# Mutations in a nanobody designed against a DUF4160 protein

The target is a DUF4160 domain-containing protein from Desulfovibrionaceae. The site combines its N-terminal strand with a helical surface near its C-terminus.

Target sequence: MGTIKRFGKVRLAVFGGEHGRAHFHLAGPGFQCSLDLETLEMLASDAPPAVLRQVREWARANHDVIMAAWEEWNE

Starting nanobody: QVQLVESGGGVVQPGRSLRLSCAASGSTSGVLVMGWYRQAPGKQRELVASISIKNGRTNYADSVKGRFTISRDNSKNTMYLQMNSLKPEDTAVYYCYAFSRILVSANNREFYYYWGQGTQVTVSS

This is the structural model for those sequences.
Amino acid sequence: MGTIKRFGKVRLAVFGGEHGRAHFHLAGPGFQCSLDLETLEMLASDAPPAVLRQVREWARANHDVIMAAWEEWNE
Amino acid sequence: QVQLVESGGGVVQPGRSLRLSCAASGSTSGVLVMGWYRQAPGKQRELVASISIKNGRTNYADSVKGRFTISRDNSKNTMYLQMNSLKPEDTAVYYCYAFSRILVSANNREFYYYWGQGTQVTVSS
């Protein structure tokens, strides 16, 4: 697991050995989920709406570093 | 740790050009992305341009596409931002950054941002 950004107690990370489309994971108090990197749509589980809004805004602006981390771990 | 030193900022008239440089030193083998953010007074810091170290993939903010070009020297560890056709809205402090892996263990890595001190670019008539 490679942590890219923290939003308070919420972590945005990429995992190694993953298959399929580039995606990232969120983990916070009482929740875990994953989002597609290109569409930012939730692939699994759920997260608080305010967290998703904040994360999606950041991920849109920082697609390059999330993609670079994905490539480091999964290529 | 990575140290970043920017240079090339200044005051210029609209329509002119500037070239910013960012020299990286220290533990640079883990650097994955280098690039530039800018922050104008009263605004949030915004991404301007970035370049992937591994494959050269570049990314630009829409407001600078076609006017700004990010590049790296063949000797690596130095990055440039060529800023052409400058406009008053390009006025900001420009910060070089590096996004780097930090190995914590064989199965756990952290990523970290390194920032330069910033260089002022002012475009006024």

All structures and binding changes are computed from modelled interfaces, not measured. Numbering is sequential along each chain and follows no antibody scheme. Each candidate mutates the incumbent, the best nanobody so far, and is compared with it.

## L32D and Y113T

With L32D and Y113T, predicted binding deteriorates sharply. Originally, CDR1's L32 rests against target A68 and E72, and CDR3's Y113 against target V65. The candidate cannot be placed reliably. Lost hydrophobic packing is a plausible cause, though neither mutation is isolated.

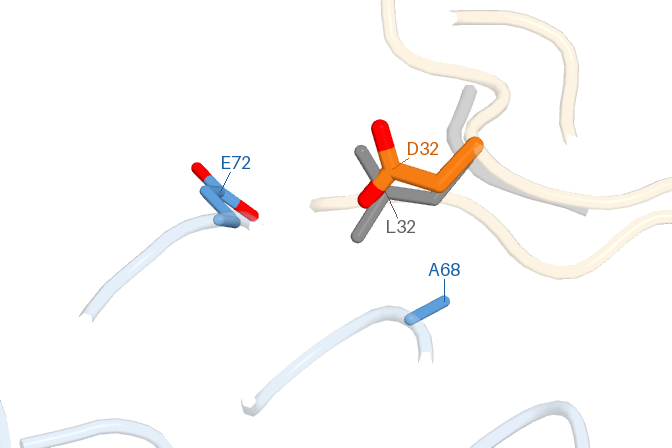
L32D beside target A68 and E72, with the old side chain gray, the new one orange and target residues blue. Throughout, dashed lines are the polar contacts of just the one model drawn; the text counts only contacts that most of the models share.

## N107G, F111Y and Y113I

The combination of N107G, F111Y and Y113I is predicted to be far better. G107 gains a backbone hydrogen bond with target M1. Y111 keeps the packing on target G2, I4 and A69, pairs with the T3 backbone and hydrogen-bonds to E72 and W73. I113 gives up packing on target V65 and only grazes W58 and N62.

Tyrosine's hydroxyl may suit this nonpolar patch with a polar rim, but the credit cannot yet be divided. All three CDR3 mutations carry forward.

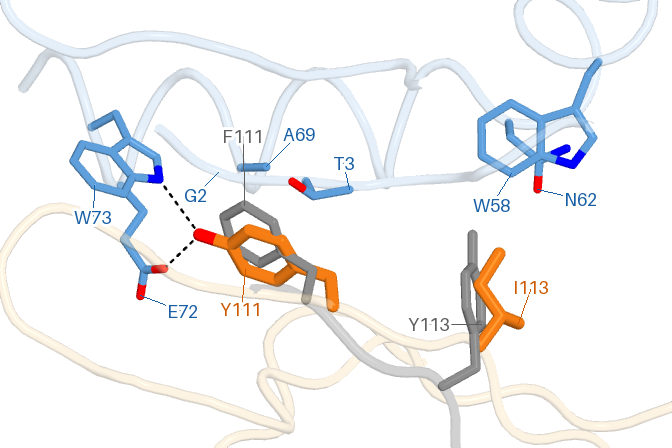
F111Y and Y113I among target G2, T3, W58, N62, A69, E72 and W73.

## S50R

Predicted affinity for the S50R variant drops steeply. In CDR2, S50 hydrogen-bonds to target D64. Arginine makes a salt bridge there instead, but binder Y37 loses its hydrogen bond to target N62, and binder R57 its salt bridge to target E71. The longer side chain probably disturbs its neighbours.

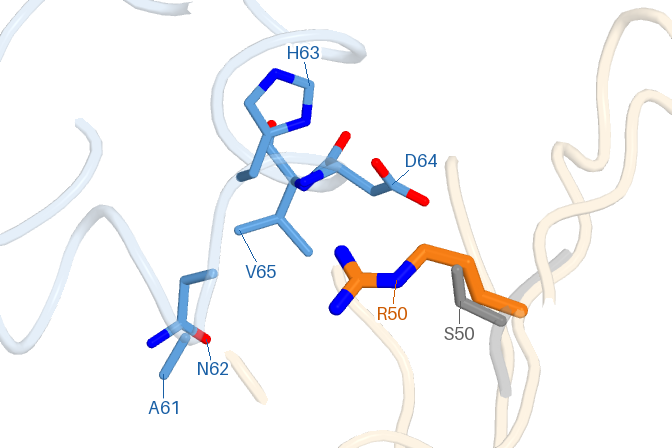
S50R beside target A61 through V65.

## Y111V

Y111V greatly weakens modelled binding relative to the incumbent, and no dependable pose emerges. Valine is presumably too short to cover target G2, I4 and A69, and it lacks a hydroxyl for E72 and W73.

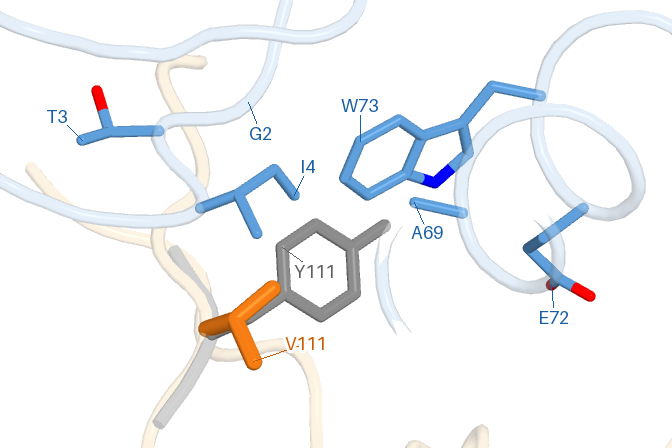
Y111V with target G2, T3, I4, A69, E72 and W73.

## S50N, R57T and F99M

With S50N, R57T and F99M, computed binding deteriorates markedly. N50 releases target D64, and T57 forfeits the salt bridge to E71. Where F99 lies against target I4, V65 and A69, methionine reaches A68 and A69. Any of these changes could contribute.

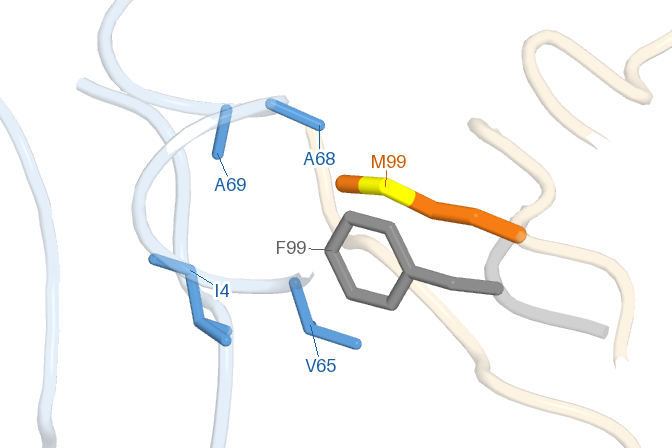
F99M with target I4, V65, A68 and A69.

## Y97M, R101K and N108E

For Y97M, R101K and N108E, the prediction is essentially no difference. Lysine preserves arginine's packing and salt bridge with target E72. Before and after, position 97 only brushes target V65, and position 108 target M1 and W73. The mutations are not retained.

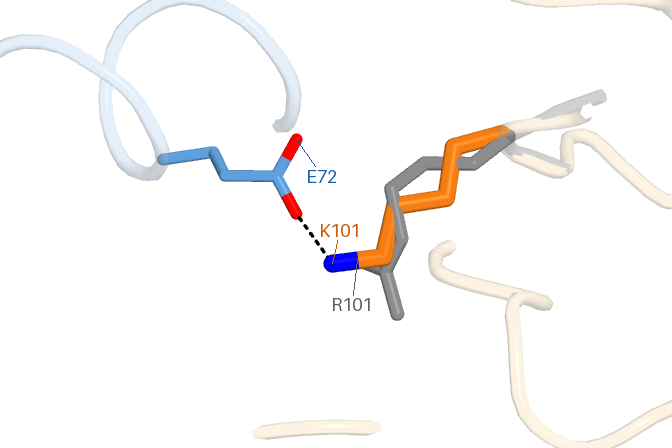
R101K beside target E72.

## Y111H

Predicted affinity for the Y111H variant falls sharply. Histidine packs along target G2, T3 and I4 and adds a hydrogen bond to the T3 backbone, but loses tyrosine's contacts with A69, E72 and W73. This suggests that the position must bridge strand and helix.

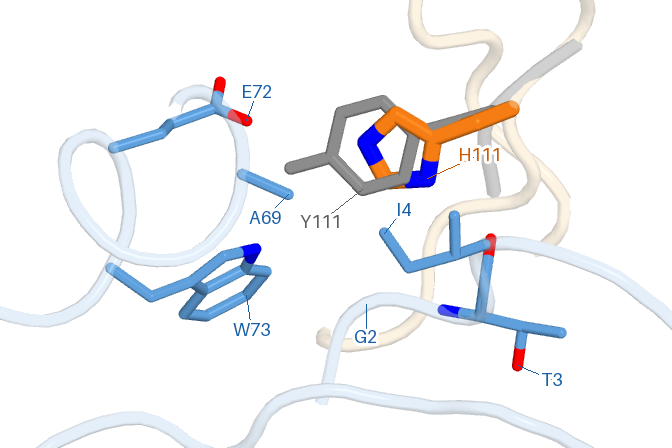
Y111H with target G2, T3, I4, A69, E72 and W73.

## G30N

G30N improves modelled binding relative to the incumbent and is kept. Neither residue at this CDR1 position touches the target consistently, and binder V33 loses its packing on target V65. The contacts do not explain the gain.

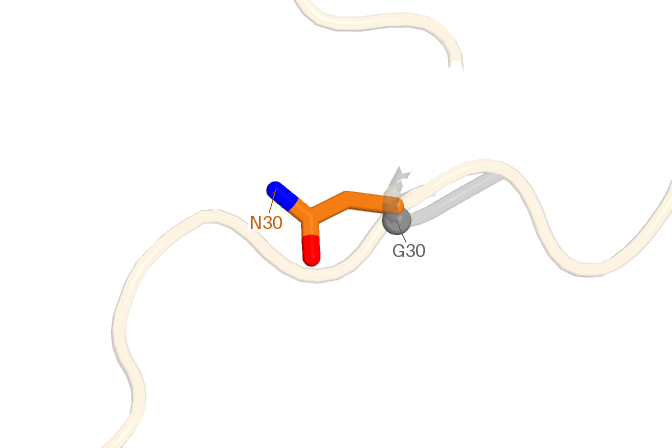
G30N, with no target residue near enough to draw.

## R109Y

With R109Y, expected binding deteriorates substantially. Tyrosine retains arginine's backbone hydrogen bonds with target M1 and T3 and its packing on W73, but loses the packing and salt bridge with E72. That charge pair appears to outweigh gains elsewhere, including a hydrogen bond from binder N55 to target E71.

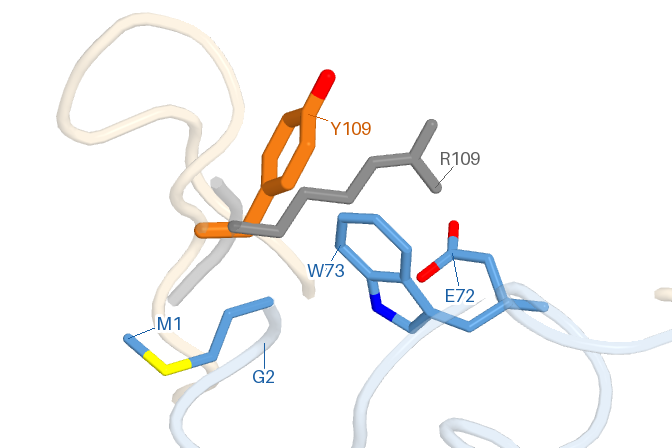
R109Y with target M1, G2, E72 and W73.

## S50Y and I113V

The S50Y and I113V candidate is predicted to be far worse. Y50 still lies against target D64 but lacks serine's hydrogen bond. V113 keeps a glancing contact with target V65 and loses those with W58 and N62. As with S50R, bulk at position 50 may be unwelcome, although I113V could share the blame.

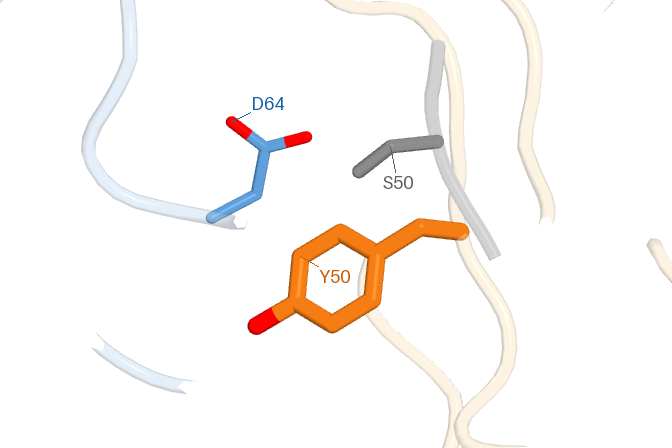
S50Y beside target D64.

## V33Q and N108Y

Predicted affinity for the V33Q and N108Y variant goes up, and it becomes the incumbent. Both old residues merely skim the target. Q33 packs against target D64 and A68 and hydrogen-bonds to the D64 backbone, while Y108 covers target M1 and T3 and hydrogen-bonds to T3. Longer side chains with polar ends seem to close gaps, though their separate contributions are unknown.

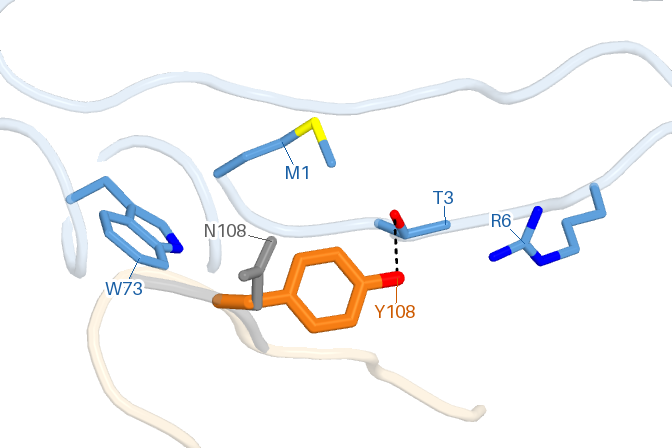
N108Y with target M1, T3, R6 and W73.

## G107D, R109T and Y111W

Together, G107D, R109T and Y111W greatly weaken computed binding. Positions 107 and 109 lose their backbone pairing with target M1, and T109 cannot form the E72 salt bridge. W111 packs broadly but lacks tyrosine's hydrogen bonds to target E72 and W73. Extra surface apparently cannot replace these polar contacts.

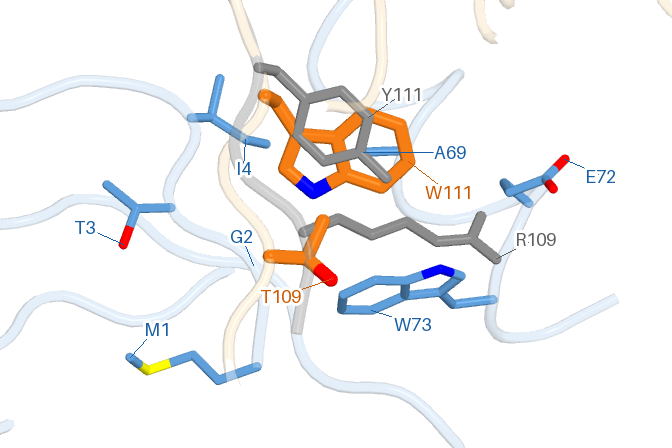
Y111W and R109T with target M1 through I4, A69, E72 and W73.

## Q33Y, S50R and G107Y

With Q33Y, S50R and G107Y, predicted binding deteriorates severely. In the incumbent, Q33 and S50 hydrogen-bond to target D64, and G107 to target M1. Crowding by larger side chains is plausible, but the new pose is too uncertain to show it.

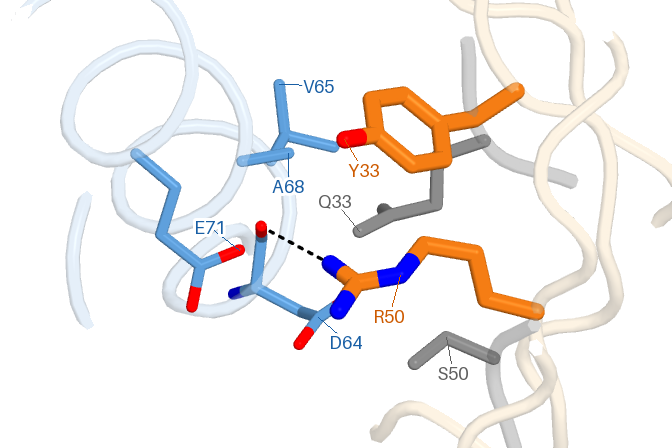
Q33Y and S50R with target D64, V65, A68 and E71.

## N30R, Y108G and Y111F

For N30R, Y108G and Y111F, the prediction is far worse. Position 30 still makes no lasting contact. G108 abandons target M1 and T3, and binder G107 and R109 lose their backbone bonds to M1. F111 stays packed but lacks the hydrogen bonds to target E72 and W73. A looser loop and the missing hydroxyl may both matter.

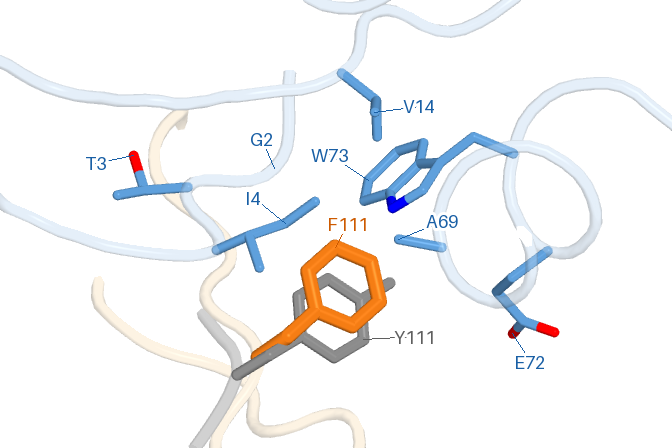
Y111F with target residues including T3, I4, A69, E72 and W73.

## Y97W, Y108R and I113L

Predicted affinity for the Y97W, Y108R and I113L variant drops steeply. W97 maintains packing on target V65, whereas L113 loses isoleucine's close fit against W58 and V65. R108 gives up tyrosine's contacts with target M1 and T3 and sits near target R6, where the positive charges probably repel.

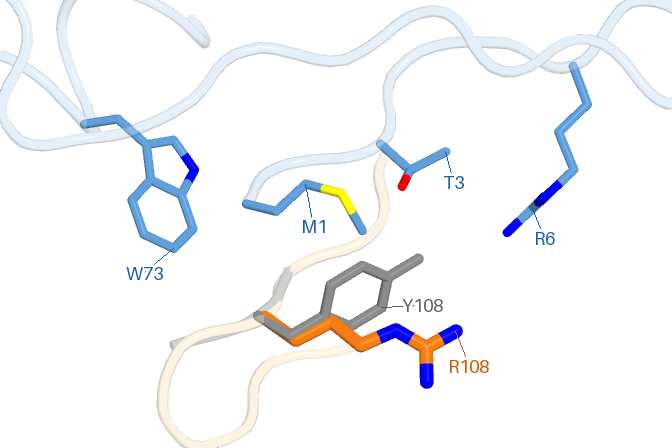
Y108R with target M1, T3, R6 and W73.

## R109W and E110D

R109W with E110D strongly weakens modelled binding. D110 keeps the salt bridge to target R6 but stops packing on T3, and binder Y108 also loses its hold on T3. W109 retains backbone pairing but loses target E72, again suggesting that an aromatic ring cannot substitute for arginine here.

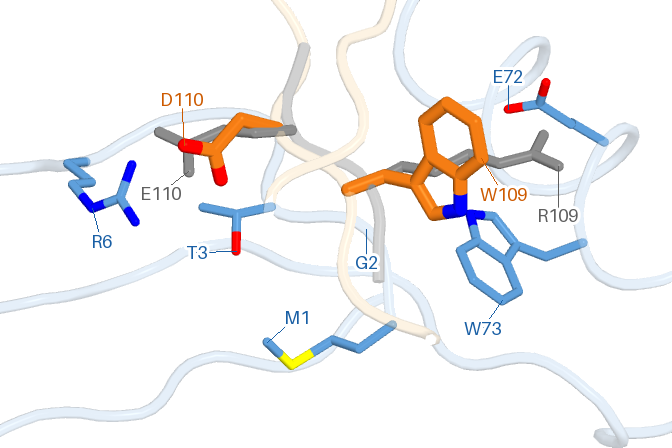
R109W and E110D with target M1, G2, T3, R6, E72 and W73.

## Final design: G30N, V33Q, N107G, N108Y, F111Y and Y113I

The best design overall is the candidate that adds V33Q and N108Y to the earlier retained mutations. It is predicted to bind far better than the starting nanobody, and its interface is modelled with confidence.

Final sequence: QVQLVESGGGVVQPGRSLRLSCAASGSTSNVLQMGWYRQAPGKQRELVASISIKNGRTNYADSVKGRFTISRDNSKNTMYLQMNSLKPEDTAVYYCYAFSRILVSAGYREYYIYWGQGTQVTVSS

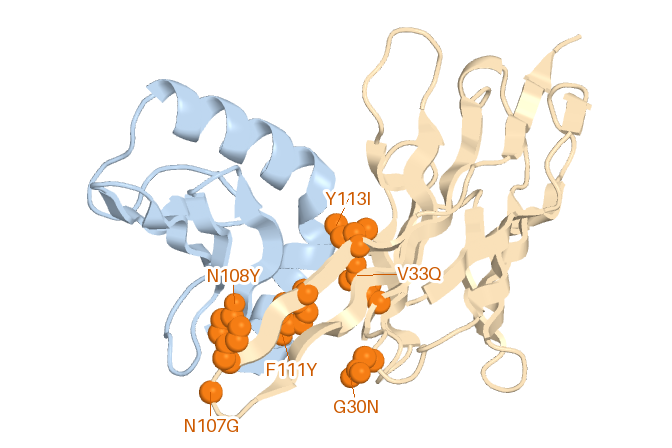
The final complex, with the target pale blue, the binder pale orange and mutated side chains as orange spheres.

## What the predictions favor

The predictions favor a CDR3 that pairs with the target's N-terminal strand through the backbones of binder residues 107, 109 and 111 while reaching across to the helix. Tyrosine is preferred at 111, combining packing with hydrogen bonds to target E72 and W73. Arginine is preferred at 109, where it forms a salt bridge with E72. Glycine at 107 and tyrosine at 108 fit this arrangement, although neither is tested alone. An acidic residue at 110 faces target R6, and arginine or lysine at 101 faces E72.

Along the helices, binder F99 supplies hydrophobic packing and R57 pairs with target E71. Target D64 appears best served by neutral hydrogen-bond donors, a small serine at 50 and glutamine at 33. Asparagine is favored over glycine at 30 for reasons that remain unclear.

The predictions disfavor larger residues at 50, uncharged replacements at 109 and every tested substitute for tyrosine at 111. On the weaker evidence of combined mutations, they also disfavor aspartate at 32 and a positive charge at 108 beside target R6.